The target is a putative ester cyclase from Hansschlegelia.

Target sequence: MTRDELEALYRRYIACLNERRLDEAESFYWDELLYNGERMSRAEWRARAIEDSFAAMPDLQWSVEKLVIEEDFVAARLRDTATLTREWQGLRPTGRRAAFGENVFYRFRDGRIDEVWSIADVVALASPDPA

Starting nanobody, numbered sequentially along the chain: QVQLVESGGGLVQAGGSLRLSCAASGYVDSLDSMGWYRQAPGKERELVAGILLGNGVTYYADSVKGRFTISRDNAKNTVYLQMNSLKPEDTAVYYCAAGRDDGEIIEYWGQGTQVTVSS

A model of the two together, with the target as the first chain:
């Protein structure tokens, strides 16, 4: 797969998430993957990483700020926006829309993802900021 | 600047319906979202429902899913909240909110409209 093809595929994946086309979004994954070092099924990943996030942040959206593609790897710097609506990962909701950064590495194999490393700076969801 | 004007609030018996409207005016072309929040006495303001203006995605808080429907008119400057099967717990001031993101999140708020659901 060429770099341009992989970029187009990744941007389509992000569009699927943003538009809530989740059956299509999960088809970008193999039936098993490594997520931050933990082996899980695609269904388990969808439930724990995606659907739980939408339940807590119904308006969650991703924007690609930087994208680096080398061979079968995609590294993305994302700007996420969301309103936290319930306690989530120890964070108390503020009722205000916030932006936060996310860094994600994806390994593709034969055009599908089989490994993800994700770190997101979610503290912005809980605190409107020091002055 | 963006101004938001809500209407349609009032008193209704449990099980009844209300329809809220929010008209946006001013610098509306850069808005990327519009929606509704509510605040009950002694509670924090909470998201109720919204619509993303770029792709039309709608979203709802769990407490109102299946009972409330957000929509917008053809002009895209007005959103509606159809509230069905109202419960006393839905009693709150309902605020229209609109947002944009041009590198910083900017939110605009209406003055609020009271919804009171009697048992």
């Amino acid at each position: 797969m060429t770099r341009d093809e992989l970029e187009a595929l990744y941007r389509r994946y992000i569009a699927c998430l943003n538009e809530r086309r989740l059956d299509e979004a999960e088809s970008f994954y193999w039936d098993e993957l490594l997520y931050n070092g933990e082996r899980m099924s695609r269904a388990e990943w969808r439930a724990r990483a995606i659907e739980d996030s939408f339940a807590a942040m119904p308006d969650l959206q991703w924007s690609v700020e930087k994208l680096v593609i080398e061979e079968d790897f995609v590294a993305a710097r994302l700007r996420d926006t969301a309103t936290l609506t319930r306690e989530w990962q120890g964070l108390r909701p503020t009722g205000r829309r916030a932006a936060f950064g996310e860094n994600v590495f994806y390994r593709f194999r034969d055009g599908r993802i089989d490994e993800v490393w994700s770190i997101a700076d979610v503290v912005a969801l809980a605190s409107p900021d020091p002055a | 600047q963006v101004q938001l004007v809500e209407s349609g609030g009032g008193l209704v018996q449990a099980g009844g319906s209300l329809r809220l409207s929010c008209a946006a005016s001013g610098y509306v072309d850069s808005l990327d979202s519009m929606g509704w929040y509510r605040q009950a006495p002694g509670k924090e303001r909470e998201l109720v429902a919204g619509i993303l203006l770029g792709n039309g995605v709608t979203y709802y808080a769990d407490s109102v899913k299946g009972r409330f429907t957000i929509s917008r008119d053809n002009a895209k400057n007005t959103v509606y909240l159809q509230m069905n099967s109202l419960k006393p717990e839905d009693t709150a001031v309902y605020y229209c909110a609109a947002g944009r993101d041009d590198g910083e999140i900017i939110e605009y708020w209406g003055q609020g409209t009271q919804v009171t659901v009697s048992s």

All the structures and binding changes described here are computed, and none is measured.

What happens when the binder's CDR3 takes D101→Y, E104→Y and E107→D together?

Prediction: The combination is severely damaging, so the starting design remains the parent sequence. D101 originally forms a salt bridge with target R79, while the two glutamates only graze the target. The variant has no reliable placement. Losing the bridge may contribute, but the substitutions cannot be judged separately.

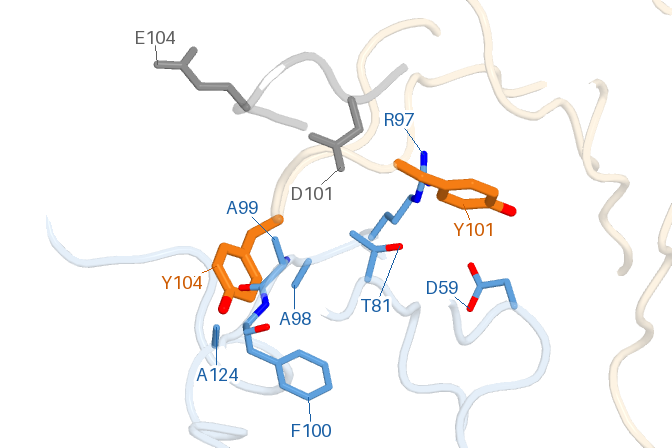
E104→Y and D101→Y overlaid on the parent pose near target T81, R97 and A99, with old side chains gray, new ones orange and target residues blue. These views use one predicted model apiece and draw its polar contacts as dashes; the text goes by what most predictions agree on, which may be fewer bonds.

How does the binder fare with D32→V in CDR1, plus R100→M and G103→N in CDR3?

Prediction: Binding is expected to suffer badly. Valine cannot keep D32's salt bridge with target R97, and M100 loses a faint contact with that arginine. N103 only brushes target R79, where glycine made a backbone hydrogen bond. Binder S33 gains a hydrogen bond to R97, apparently too little to compensate.

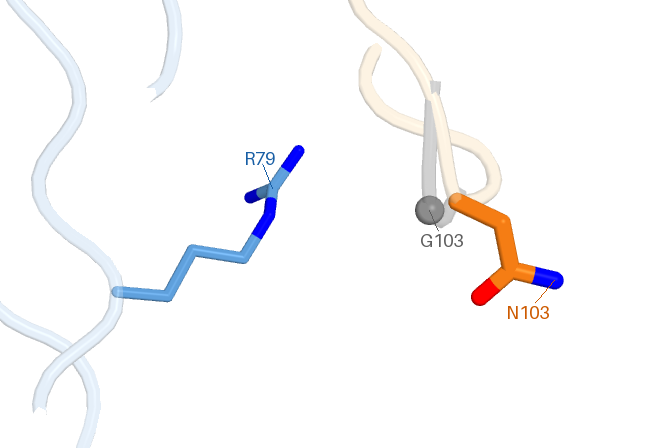
G103→N beside target R79.

Is there room for a ring in CDR3, through G99→F?

Prediction: The substitution is tolerated, with no clear gain, and is not kept. Phenylalanine packs against target R97, which glycine hardly reaches. Binder Y37 and L47 gain contact with target G95, while binder V57 loses target E19, so the changes may cancel.

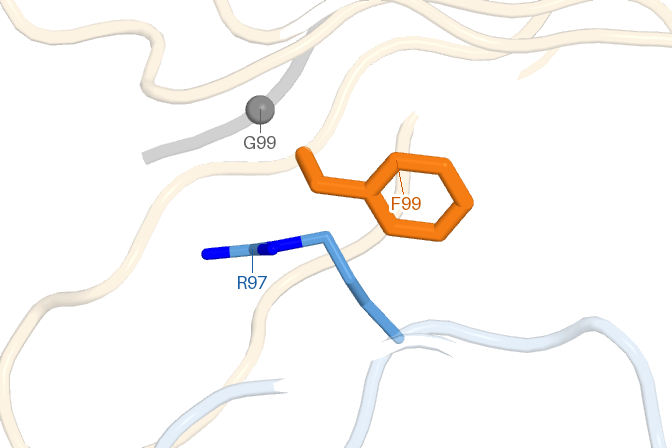
G99→F beside target R97.

What does E107→D, in CDR3, do alone?

Prediction: It is essentially neutral, and the parent sequence stays. Both acids only skim target R96 and R97, so side-chain length seems to matter little here. This substitution alone is unlikely to explain the first round.

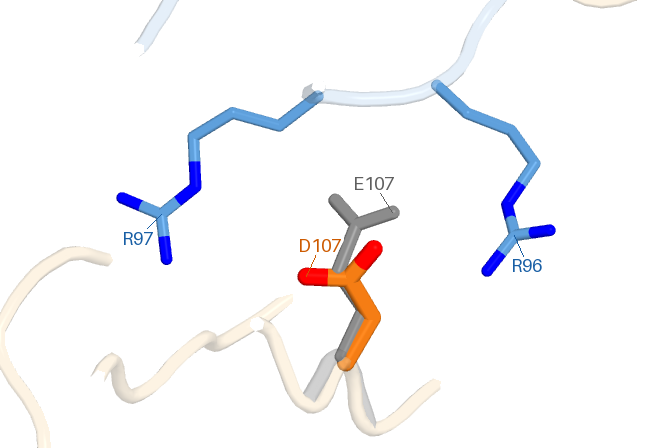
E107→D near target R96 and R97.

Suppose CDR2 takes V57→F and Y59→A while CDR3 takes D101→T: what follows?

Prediction: The set is highly damaging, and no dependable complex emerges. In the parent sequence, V57 rests against target E19 and R20, Y59 covers target P58 and D59, and D101 pairs with target R79. Added bulk, a missing ring or a lost charge could each be responsible.

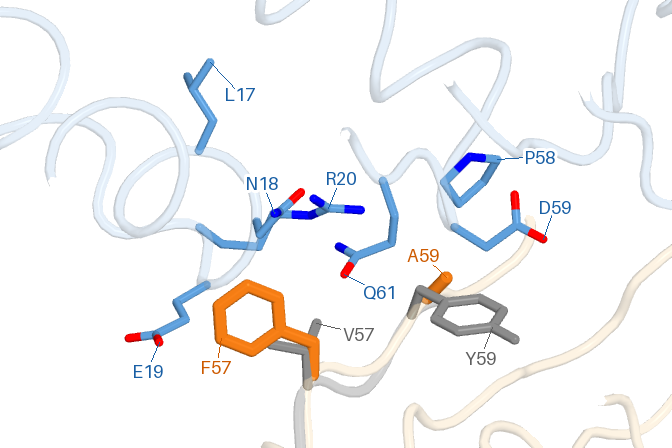
V57→F and Y59→A overlaid on the parent pose near target E19, R20, P58 and D59.

Could a positive charge in CDR2, Y59→R, suit the target?

Prediction: This single substitution does severe damage, leaving the binder's position uncertain. Arginine might seem a natural partner for target D59, but tyrosine lies against both that residue and P58. The patch probably favors a hydrophobic surface over a flexible, charged chain.

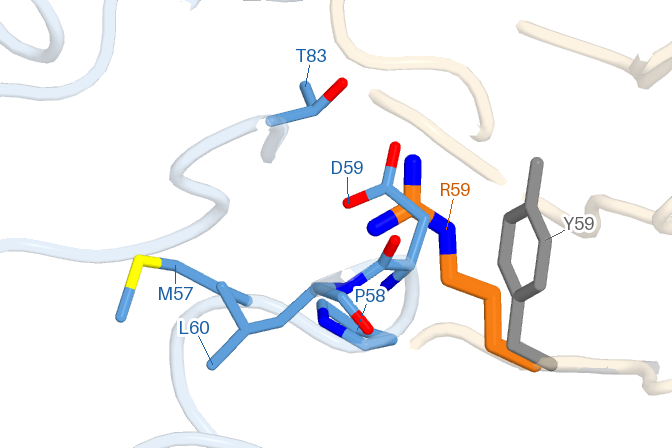
Y59→R overlaid on the parent pose near target P58, D59 and T83.

Where do G99→F, D101→L and E104→D, all in CDR3, lead?

Prediction: Together they are damaging. L101 packs against target R79 and T81 but gives up the salt bridge, and D104 stays marginal. F99 again leans on target R97, and binder W109 gains contact with target R96. Since G99→F is tolerated alone, the lost bridge is a plausible cause, though unproven.

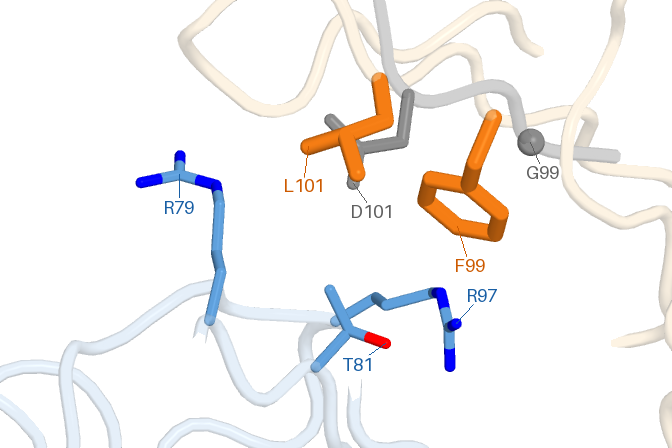
D101→L and G99→F near target R79, T81 and R97.

What if two binder acids grow longer, D32→E and D101→E, alongside R100→N?

Prediction: The damage is large, with no trustworthy binding pose. The aspartates pair with target R97 and R79 respectively, and glutamate preserves their charge. Side-chain reach may therefore matter, although the change at R100, which grazes R97, could also contribute.

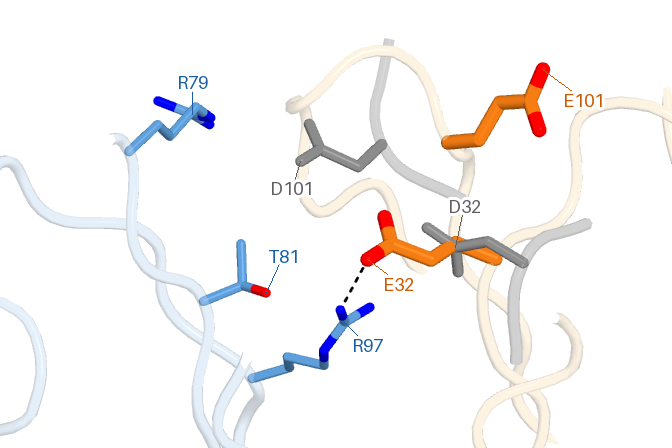
D32→E and D101→E near target R79, T81 and R97.

How does CDR3 respond to R100→T, G103→Q and E104→R?

Prediction: These substitutions prove damaging in the model. Q103 keeps the backbone hydrogen bond to target R79, while T100 and R104 remain peripheral, so the contacts do not explain the decline. Reversing a charge near R79 or losing glycine's flexibility might.

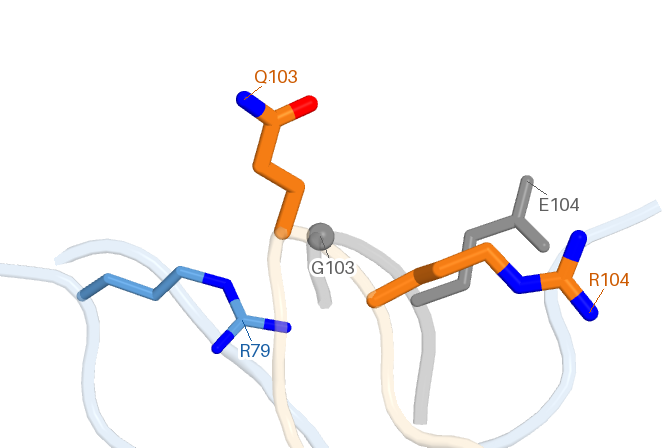
G103→Q and E104→R beside target R79.

And what of D32→N in CDR1, combined with R100→Y and D101→E in CDR3?

Prediction: Heavy damage results, and the binder cannot be placed reliably. Asparagine removes the charge that pairs with target R97, while glutamate lengthens the partner of target R79. This round shares D101→E with the eighth, but neither isolates it.

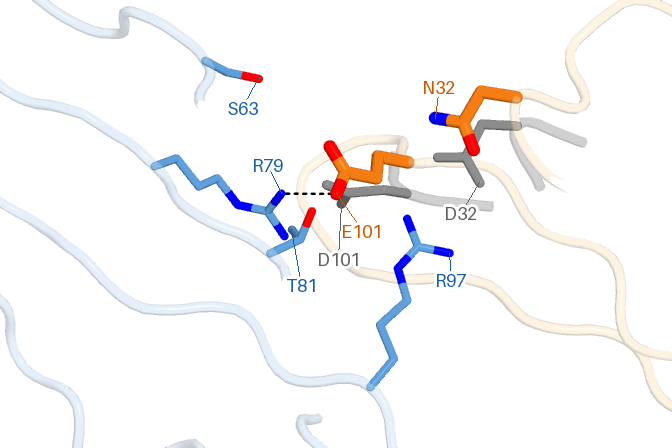
D101→E and D32→N near target R79, T81 and R97.

What comes of N55→H, V57→I and Y59→K, all in CDR2?

Prediction: The trio is strongly damaging and yields no credible pose, so the parent sequence is still the starting design. N55 lies lightly against target N18, E19 and Q61, and V57 against E19 and R20. Lysine replaces the ring over target P58 and D59, echoing Y59→R, though the other substitutions may share the blame.

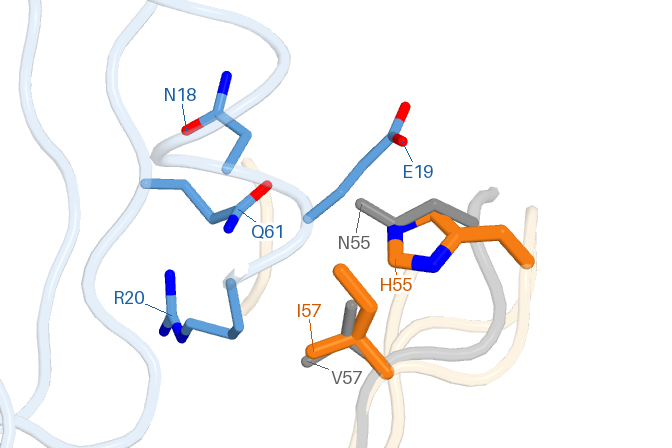
N55→H and V57→I overlaid on the parent pose near target N18, E19, R20 and Q61.

Does leucine suit the same CDR2 site, as Y59→L?

Prediction: It is advantageous, and this variant becomes the parent sequence. Leucine keeps the packing on target P58 and D59 and adds T83, consistent with a preference for hydrophobic surface. Binder S33 gains a hydrogen bond to target R97, and framework Y37 gains one to the backbone of target G95. Binder L47 trades target T85 for G95, and V57 loses target E19.

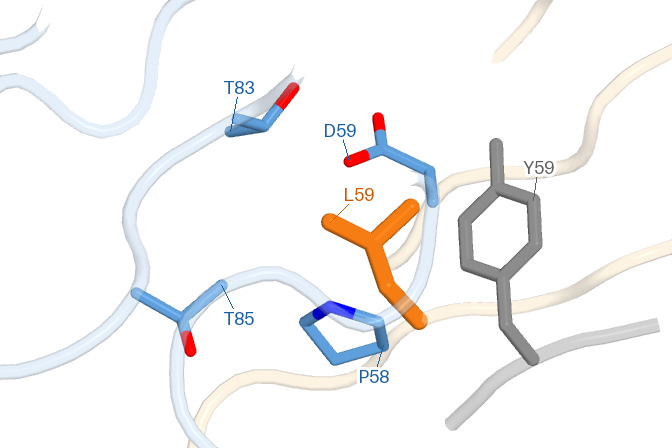
Y59→L near target P58, D59, T83 and T85.

What difference does a shifted branch make, with L52→I in CDR2?

Prediction: The substitution is advantageous and is carried forward. Both side chains pack against target D59 and Q61, so the contacts offer no explanation. Isoleucine may simply fit that surface more snugly.

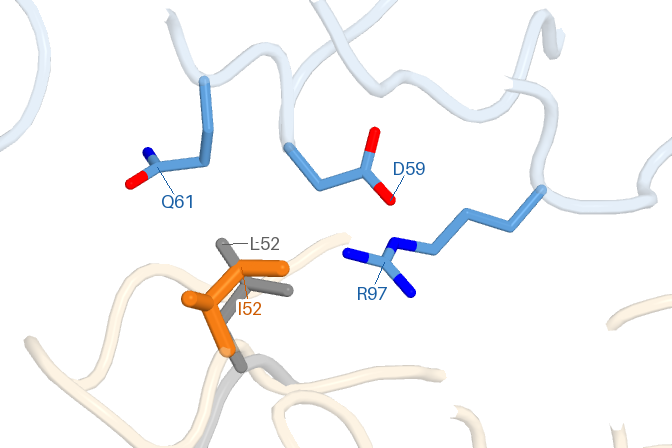
L52→I near target D59, Q61 and R97.

What happens when S33→D in CDR1 joins I52→F and L59→Y in CDR2?

Prediction: The combination is advantageous, and all three enter the parent sequence. The binder shifts, and D33 turns serine's hydrogen bond with target R97 into a salt bridge, while D32 loses its own. F52 packs on target D59 and Q61. The restored Y59 covers target P58 and D59 and now hydrogen-bonds to R97.

Binder Y37 moves its hydrogen bond from target G95 to T83, L47 gains target P58 and D59, and N55 loses a hydrogen bond to the backbone of target N18. No single substitution can take the credit, and tyrosine's value may depend on the new pose.

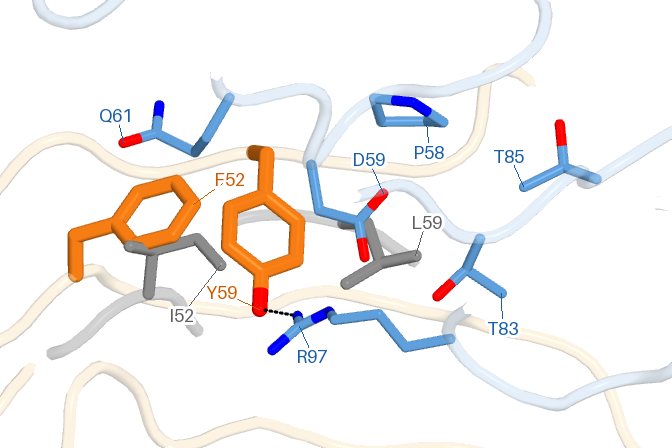
L59→Y and I52→F near target P58, D59, Q61 and R97.

How does this parent sequence handle V57→K and Y59→M in CDR2, with D101→Y in CDR3?

Prediction: The effect is severely damaging, with no settled complex. Lysine brings a charge to the site against target E19 and R20, methionine cannot reproduce tyrosine's hydrogen bond to target R97, and Y101 cannot form a salt bridge with target R79. Their separate costs are unknown.

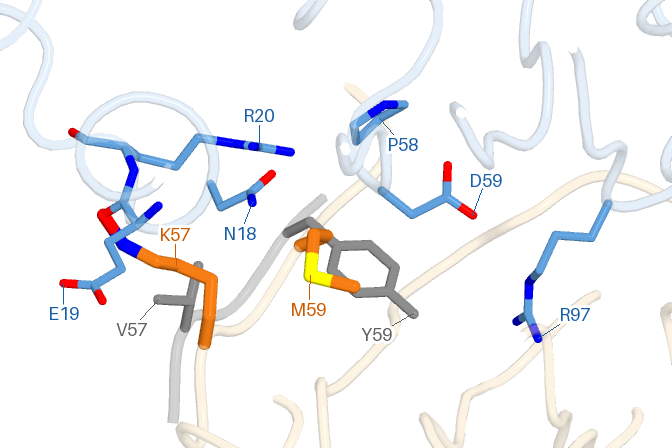
Y59→M and V57→K overlaid on the parent pose near target E19, R20, P58, D59 and R97.

Does an extra methylene in CDR1, D33→E, matter?

Prediction: It is damaging and is not kept. Glutamate still pairs with target R97 but comes close to target D59, which probably repels it. Binder Y59 loses its hydrogen bond to R97, and D101 and G103 lose their bonds to target R79. Binder E104 bridges to R79 instead, and CDR3 gains some packing, apparently without making up the loss.

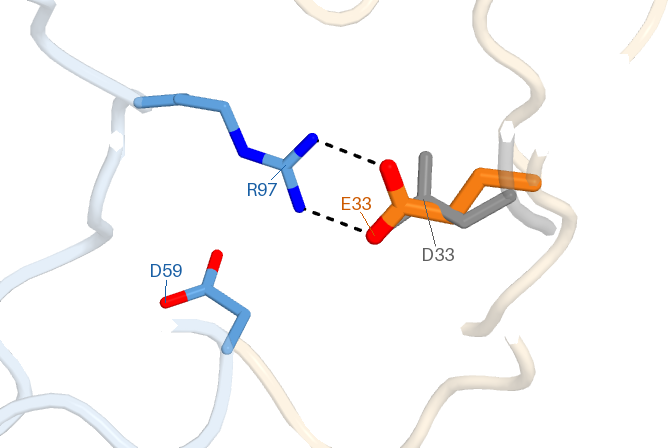
D33→E near target D59 and R97.

What does F52→K do in CDR2?

Prediction: Lysine is damaging here, so phenylalanine stays. The ring packs against target D59 and Q61, whereas lysine retains only Q61 and forms no salt bridge with D59. Hydrophobic coverage seems more useful than an opposite charge.

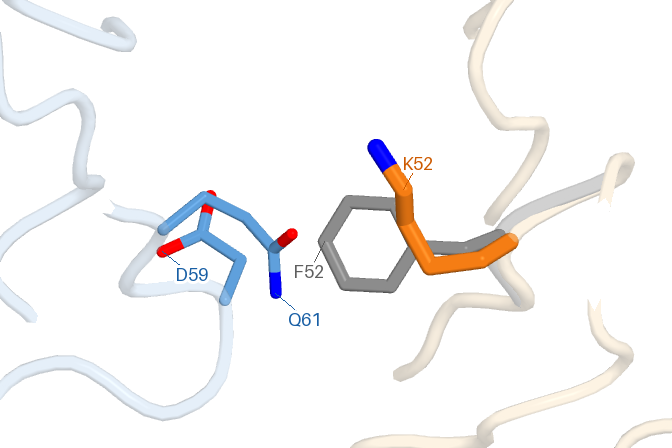
F52→K near target D59 and Q61.

The best design comes from round fourteen. It differs from the start by S33→D and L52→F, has a confidently modelled interface and is predicted to bind far better.

Final sequence: QVQLVESGGGLVQAGGSLRLSCAASGYVDSLDDMGWYRQAPGKERELVAGIFLGNGVTYYADSVKGRFTISRDNAKNTVYLQMNSLKPEDTAVYYCAAGRDDGEIIEYWGQGTQVTVSS

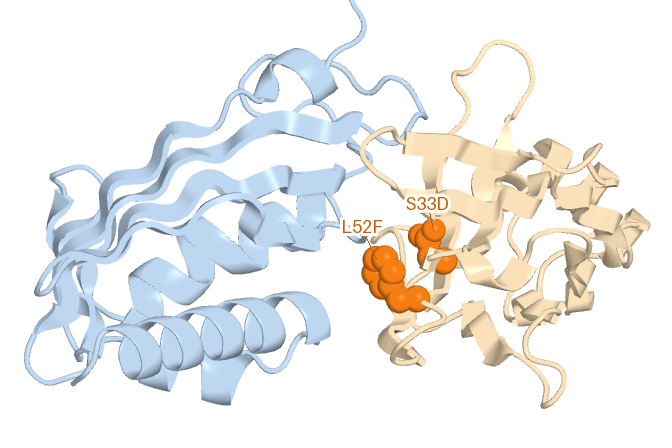
The whole final complex, with the target pale blue, the binder pale orange and side chains that differ from the start as orange spheres.

The predictions favor short acids facing the target's arginines: binder D33 for R97 and D101 for R79, supported by G103's backbone hydrogen bond. The case for D101 is less direct, since it changes only in combinations.

They also favor hydrophobic side chains over target P58, D59 and Q61. Isoleucine or phenylalanine serves at binder position 52, and leucine or tyrosine at 59, with the aromatic pair succeeding alongside D33. Binder V57 packs on target E19 and R20, and I105 on target T81 and R97 through A99. The framework adds Y37 at target T83, L47 around P58 and T85, and W109 at R96, although binder R45 sits near that arginine's like charge.

Binder positions 99 and 107 show some latitude. The predictions argue against a longer acid at 33, positive charges at 52 or 59 despite the nearby target D59, and combinations that disturb the salt bridges to target R79 and R97 without replacing them.